The target is the RNase (barnase) inhibitor barstar from Deinococcus humi, or possibly one domain of it.

Target sequence: MTARDKHLRFDLDARVMTTEKEFHSEIAGKMSFPSSYGGGMNALFDVLTDLAWFDFDSLEVNIQNSIFLLVDEPPELRRTLQEVLNDVSQYWSQPLELGEAWDHPAIEFKVTYAAYQLDLL

Starting nanobody, numbered sequentially along the chain: DVQLQESGGGSVQAGGSLTLSCTASGLTSSRLIFGWYRQAPGKERELIATITSTGTRIYKDSVQGRFIITRDNTGDNTKSTVTLQMNRLKPEDTAVYYCNTFDIDTSQETWGQGTRVTVSS

Modelled complex:
């Protein structure tokens, strides 16, 4: 009996996510959200706790250059985003064992923030 | 093609001031992030000041209050000048300083050649 073998990683560059609209557009493109995704924090939570189009045993979202994240928005919006992402991680950390088709084991959903990234020339 | 030319580096006594200039040409986008990075001998290149496409300024703590980044458009949206006013310089500010642009729409990053700043005690 072999444990899971699929680890997904998505790198998001906060330099293209300085506003909320840009964040939703970027993450939707990178993580292949359904075309019906209109943005917004509730929709973000719903789609990130679904992810039925992926097959994974663990997942990481790495936010690069994070000092730029929503920097053109009121500061409380960045806190709200971080709280939503933490809530997503918490959702996946709890197994869902209801006997339903959408059940899942506990899954590591990790969000990491790299303050900025130095690229070599 | 975006091209960046830094100038204004040199030697100065501790407590002195210098103004670095970065002339950007070949700009095709209004959605650029400009940054000043520096690299001291034996250290990694670090972001010290940036100005977003909407004019938000971010500074590394070690230069906050001493360095001022400004962006000046000359009415020609294919060119821009970004300056870094460096006041109350310390020997620890000795480094090669690099201008950087990041195009939010294309994710294309461009670096200048660097200009050396030496602060003697």
């Amino acid at each position: 009996m072999t444990a899971r073998d699929k680890h997904l990683r998505f790198d998001l560059d906060a330099r293209v996510m300085t506003t909320e609209k840009e964040f939703h557009s970027e993450i939707a493109g990178k993580m292949s959200f359904p075309s019906s995704y209109g943005g917004g924090m509730n929709a973000l939570f719903d789609v990130l706790t679904d992810l039925a189009w992926f097959d994974f045993d663990s997942l990481e979202v790495n936010i690069q250059n994070s000092i730029f994240l929503l920097v053109d928005e009121p500061p409380e919006l960045r806190r709200t985003l971080q709280e939503v992402l933490n809530d997503v991680s918490q959702y996946w950390s709890q197994p869902l064992e209801l006997g339903e088709a959408w059940d899942h084991p506990a899954i590591e959903f990790k969000v990491t923030y790299a303050a900025y990234q130095l690229d070599l020339l | 093609d975006v091209q960046l030319q830094e100038s204004g580096g040199g030697s100065v006594q501790a407590g002195g001031s210098l103004t670095l200039s970065c002339t950007a040409s070949g700009l095709t986008s209004s959605r650029l992030i400009f940054g000043w990075y520096r690299q001291a001998p034996g250290k990694e290149r670090e972001l010290i000041a940036t100005i977003t496409s909407t004019g938000t300024r971010i500074y590394k703590d070690s230069v906050q209050g001493r360095f001022i980044i400004t962006r000046d458009n000359t009415g020609d949206n294919t060119k821009s000048t970004v300056t870094l006013q460096m006041n109350r310089l310390k020997p620890e500010d000795t480094a090669v300083y690099y201008c950087n642009t990041f195009d939010i729409d294309t994710s294309q990053e461009t670096w200048g050649q660097g200009t050396r700043v030496t602060v003697s005690s």

Every structure and binding effect here is computed, not measured.

## Round 1: Glu109Arg

It seems from the prediction that Glu109Arg, in the binder's CDR3, is highly unfavorable to binding. The original glutamate forms a salt bridge with the target's Arg15, although it also lies near the like-charged Asp119. With arginine, the model cannot place the binder reliably, so we have no new contacts to read. Presumably, facing Arg15 with another positive charge costs more than Asp119 can repay.

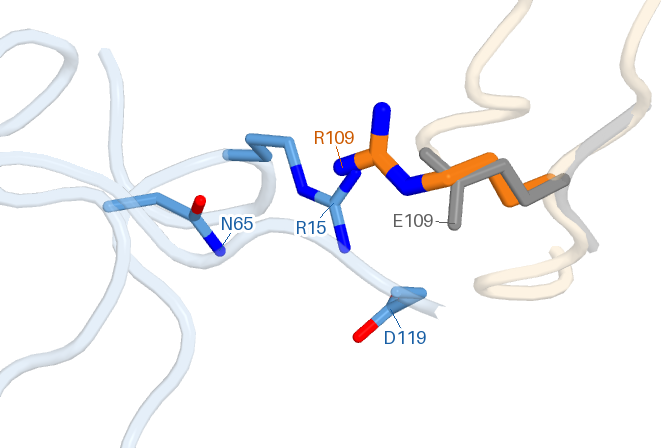
Glu109Arg, laid onto the earlier design's pose, with the old side chain in gray, the new one in orange and the target's Arg15, Asn65 and Asp119 in blue. The close-ups each come from a single predicted structure, whose polar contacts are dashed; the discussion ignores those that don't recur across predictions.

## Round 2: Ile33Glu

The predicted outcome of Ile33Glu, in CDR1, is a large loss of binding. Isoleucine rests against the target's Arg15 and Phe68, while the glutamate variant finds no dependable binding arrangement. You might expect an acid to suit a neighboring arginine, but burying a charge beside an aromatic ring is costly, and this spot probably needs a nonpolar surface.

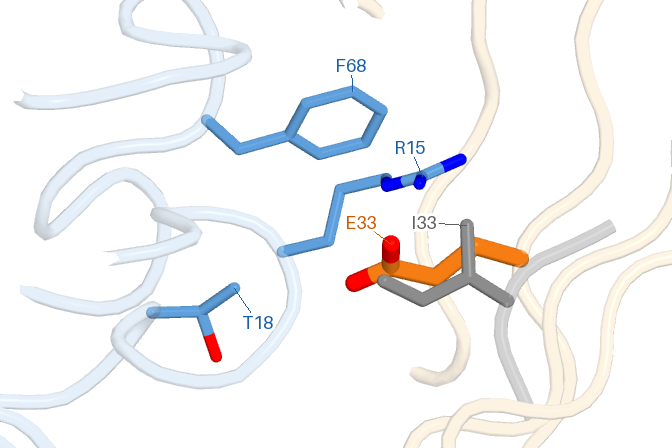
Ile33Glu, shown with the target's Arg15, Thr18 and Phe68.

## Round 3: Thr50Ala

With Thr50Ala, in CDR2, the model makes the binder likely tighter than the parent sequence. Threonine and alanine both touch the target's Phe68, and nearby the binder's Thr54 loses its packing against the target's Asp72. The contacts alone don't explain the gain, though a small side chain with no hydroxyl may fit the ring more comfortably. We carry Ala50 forward.

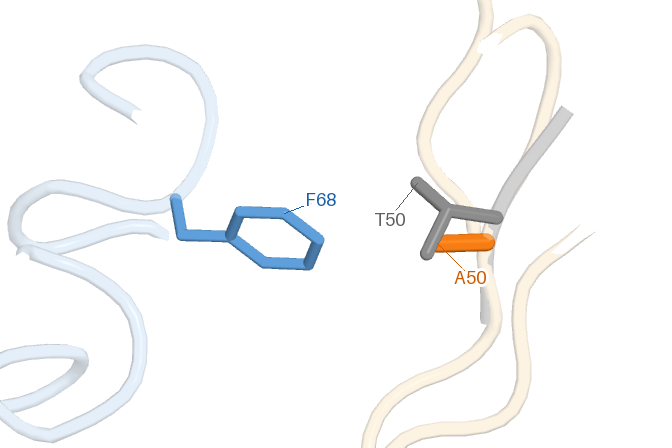
Thr50Ala, shown with the target's Phe68.

## Round 4: Glu109Met

Predicted binding by the Glu109Met variant trails that of the parent sequence. This CDR3 position gives up its salt bridge to the target's Arg15 and leans on Asp119 instead, while the binder's Tyr37 picks up the target's Leu118. Those additions apparently cannot replace the charge pair. That fits round 1: removing the negative charge hurts, and reversing it hurts badly. Glutamate stays.

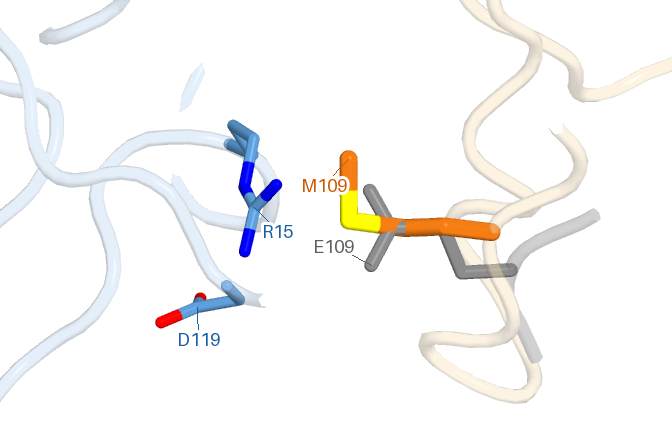
Glu109Met, shown with the target's Arg15 and Asp119.

## Round 5: Thr54Asn and Ser107Val

For the variant combining Thr54Asn in CDR2 with Ser107Val in CDR3, computed binding probably persists unchanged. Asparagine keeps threonine's hydrogen bond to the target's Asp72 and adds some packing there. Serine only grazes the target's Val16, and valine makes no lasting contact at all. The binder's Glu109 also comes near the like-charged Asp119 of the target again. Each substitution could be neutral, or they could cancel, and we keep neither.

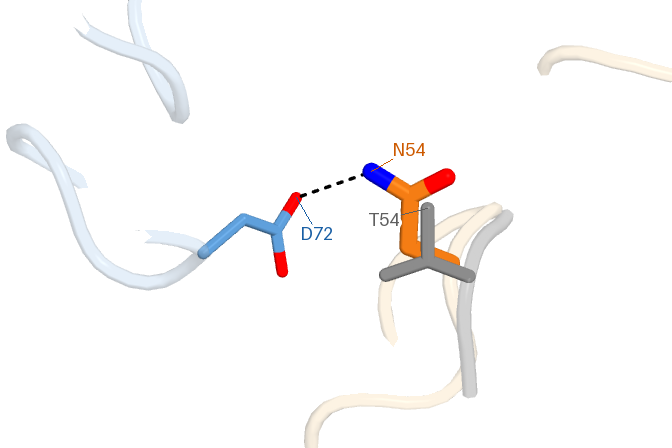
Thr54Asn, shown with the target's Asp72.

## Round 6: Ser107Arg

In silico, the Ser107Arg variant's affinity improves over the parent sequence. Where serine hardly reaches the target's Val16, the long arginine lies along it and forms a salt bridge with Glu26. These gains seem to outweigh the nearness of the target's positive Lys30. Valine in this CDR3 position had neither the reach nor the charge to do the same. Arg107 joins the parent sequence.

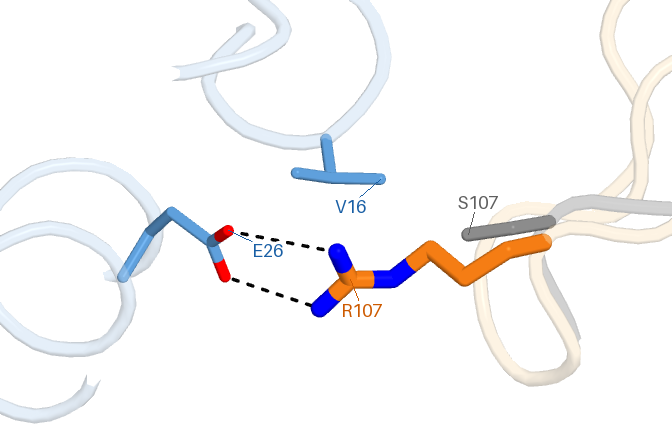
Ser107Arg, shown with the target's Val16 and Glu26.

## Round 7: Ala50Met

It seems that Ala50Met, modelled in the parent sequence, is strongly unfavorable to binding. Methionine meets the target's Phe68 just as alanine does, so the contacts themselves offer no explanation. But look at the sizes: alanine is preferred to threonine, and methionine falls far behind alanine. I infer that there is little room between this part of CDR2 and the ring. We stay with alanine.

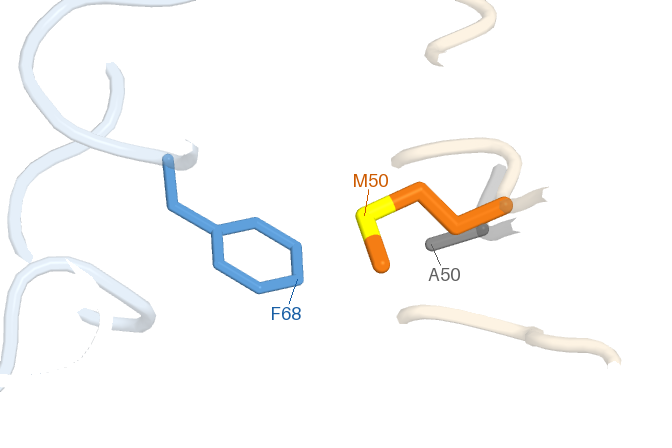
Ala50Met, shown with the target's Phe68.

## Round 8: Phe102Asp

The computed outcome of Phe102Asp, in CDR3, is a severe loss of binding. Phenylalanine covers the target's Arg15 and Val16, whereas aspartate merely brushes Arg15. A new contact between the binder's Tyr37 and the target's Tyr116 does not rescue it. An aromatic face suits both arginine and valine, and a short acid probably cannot supply that surface. Phe102 remains.

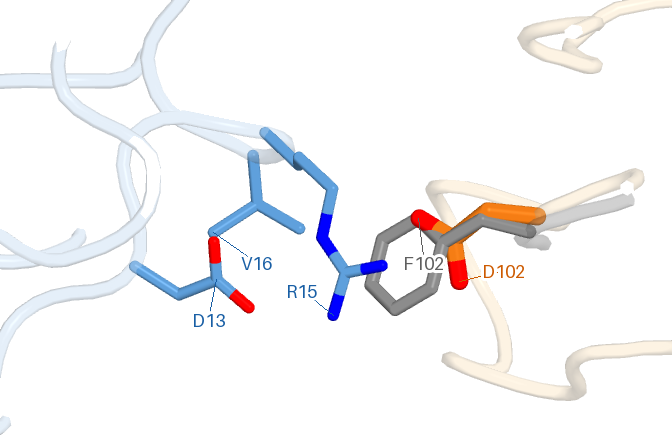
Phe102Asp, shown with the target's Asp13, Arg15 and Val16.

## Round 9: Thr56Phe

With Thr56Phe, in CDR2, the prediction is a binder likely looser than the parent sequence. Threonine sits against the target's Val71 and hydrogen bonds to Asp72. Phenylalanine keeps the Val71 contact but has no hydroxyl to offer the carboxylate. The missing hydrogen bond is the likely cost, perhaps along with the added bulk, and we retain threonine.

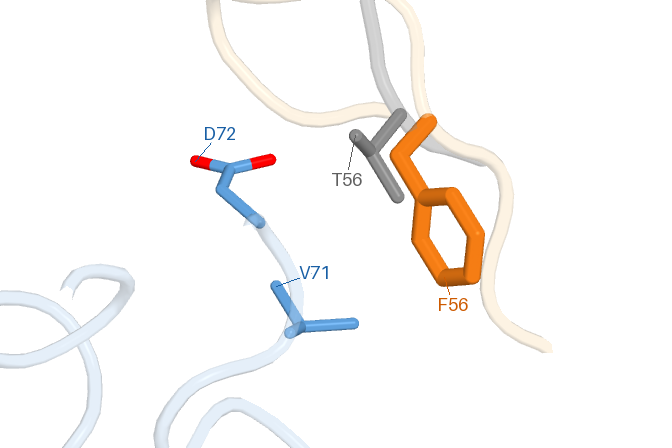
Thr56Phe, shown with the target's Val71 and Asp72.

## Round 10: Thr54Arg and Ile104Gln

Modelled binding by the variant with Thr54Arg in CDR2 and Ile104Gln in CDR3 surpasses that of the parent sequence. Position 54 trades its hydrogen bond to the target's Asp72 for packing against Thr19 and Asp72, with no salt bridge appearing despite the opposite charges. Position 104 trades a nonpolar contact with the target's Val16 for a hydrogen bond to the backbone of Arg15, which suits glutamine's amide. The binder's Thr52 also settles against Asp72. We cannot divide the credit between the substitutions, and both go forward.

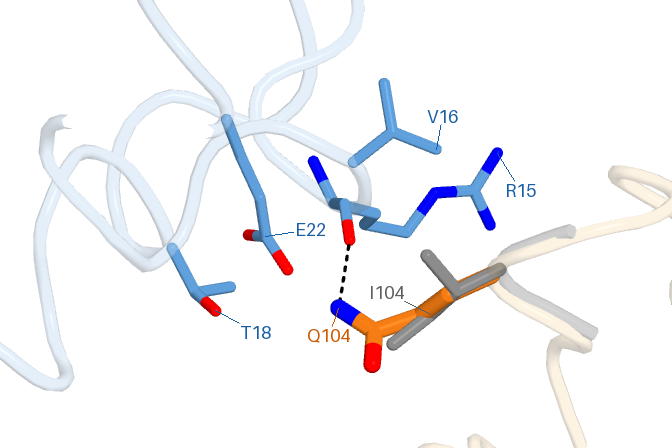
Ile104Gln, shown with the target's Arg15, Val16, Thr18 and Glu22.

## Round 11: Tyr59Val and Phe102Leu

For the variant carrying Tyr59Val in CDR2 and Phe102Leu in CDR3, predicted binding probably deteriorates. Tyrosine only skims the target's Ile67, and valine has no persistent partner. Leucine holds on to the target's Arg15 but loses phenylalanine's contact with Val16. Elsewhere, the binder's Gln104 gains a hydrogen bond to the target's Thr18, while Arg54 leaves the target's Thr19. Reduced coverage at 102 would agree with round 8, but this pairing cannot establish the cause. Neither substitution is kept.

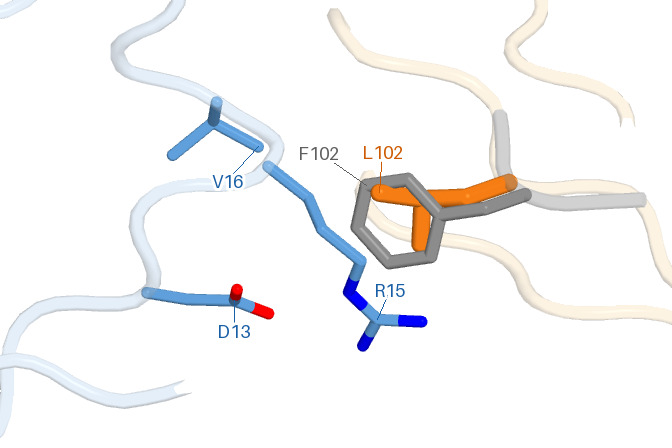
Phe102Leu, shown with the target's Asp13, Arg15 and Val16.

## Round 12: Thr52Ser

In silico, the Thr52Ser variant's affinity is on par with the parent sequence. Serine preserves this CDR2 position's hydrogen bond to the target's Asp72, while threonine's packing against that residue disappears. The methyl group therefore looks dispensable as long as the hydroxyl remains. With nothing gained, threonine stays.

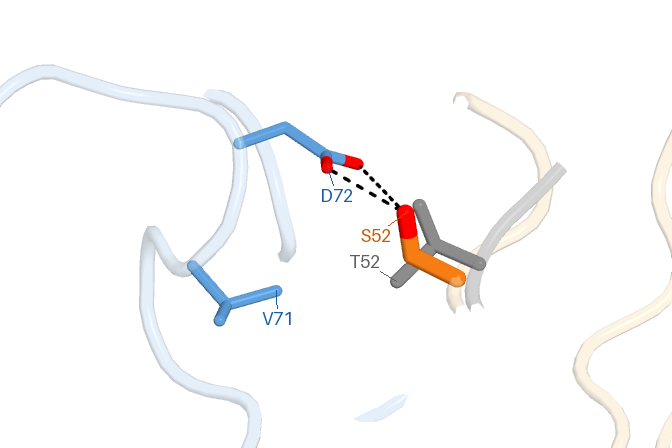
Thr52Ser, shown with the target's Val71 and Asp72.

## Round 13: Phe102Gly

It seems that Phe102Gly, by the model's estimate, is very unfavorable to binding. Without a side chain, this position loses its hold on the target's Arg15 and Val16, and glycine may also make CDR3 more flexible. As in round 11, the binder's Gln104 finds the target's Thr18 and Arg54 loses the target's Thr19. That rearrangement apparently cannot make up for the ring, which we keep.

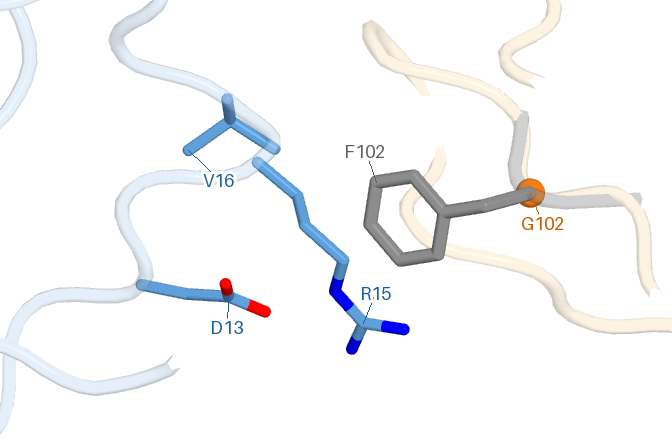
Phe102Gly, shown with the target's Asp13, Arg15 and Val16.

## Round 14: Phe102Asp

The predicted outcome of Phe102Asp, now alongside Arg54 and Gln104, is again a large loss of binding. This time aspartate does lie against the target's Arg15 and forms a salt bridge with it, but the Val16 contact is still lost. The binder's framework Leu47 gains a backbone hydrogen bond to the target's Tyr116, and Arg54 parts from the target's Thr19. So even a real charge pair seems a poor exchange for broad aromatic contact here. The parent sequence is unchanged.

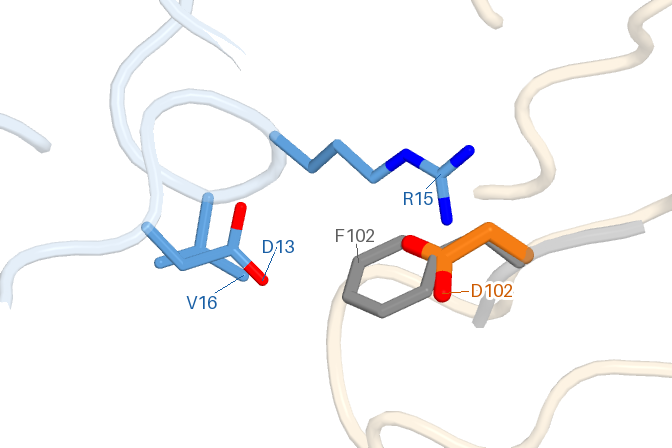
Phe102Asp, shown with the target's Asp13, Arg15 and Val16.

## Round 15: Thr56Ser

With Thr56Ser, computed binding is likely level with the parent sequence. Serine keeps threonine's contact with the target's Val71 and its hydrogen bond to Asp72, and adds a hydrogen bond to the Val71 backbone that brings no evident benefit. Set beside round 9, this suggests that a small hydroxyl-bearing side chain is what this CDR2 position needs. Threonine is retained.

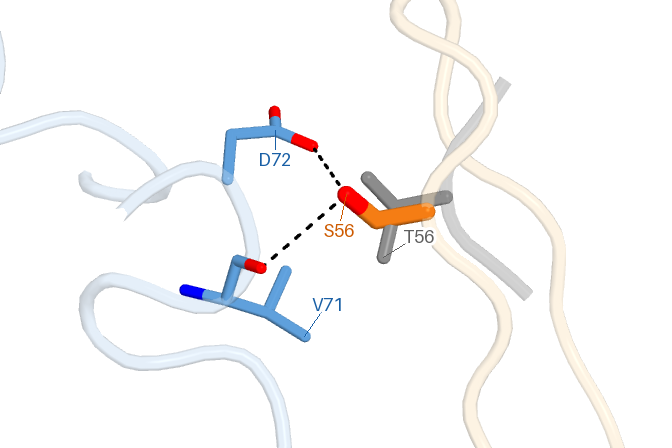
Thr56Ser, shown with the target's Val71 and Asp72.

## What the target wants

The best design overall comes from round 10 and carries Thr50Ala, Thr54Arg, Ile104Gln and Ser107Arg. It is predicted to bind far better than the starting nanobody, with a confidently modelled interface.

Final sequence: DVQLQESGGGSVQAGGSLTLSCTASGLTSSRLIFGWYRQAPGKERELIAAITSRGTRIYKDSVQGRFIITRDNTGDNTKSTVTLQMNRLKPEDTAVYYCNTFDQDTRQETWGQGTRVTVSS

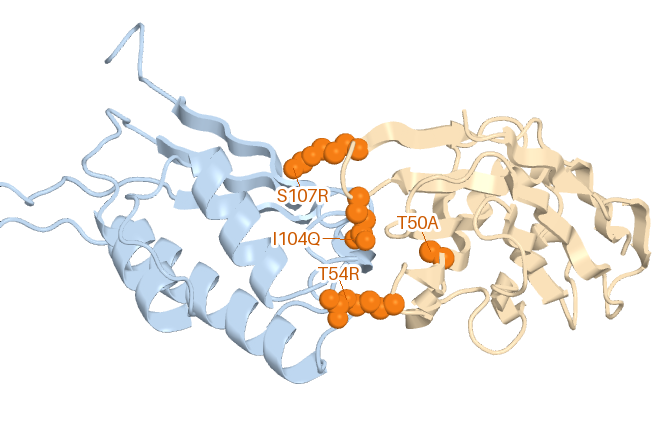
The whole final complex, with the target in pale blue, the binder in pale orange and the side chains that differ from the start as orange spheres.

Around the target's Arg15 and Val16, the predictions favor an aromatic ring at binder position 102 and an acid at 109 to pair with Arg15. They also favor a long, positive side chain at 107 that reaches past Val16 to the target's Glu26. The binder's Arg31 pairs with the target's Glu22, though we never vary it.

Around the target's Phe68, they favor nonpolar side chains: isoleucine at binder position 33 and a small alanine at 50, alongside the untested Leu47 and Ile58. Facing the target's Asp72, they favor hydroxyls at 52 and 56, where threonine and serine serve about equally. Arg54 and Gln104 are supported only as a pair.

Finally, the predictions argue against removing or reversing the charge at 109, shrinking the ring at 102, and putting bulk at 50 or 56. They also warn against acids at 33 or 102, however inviting the target's Arg15 makes them look.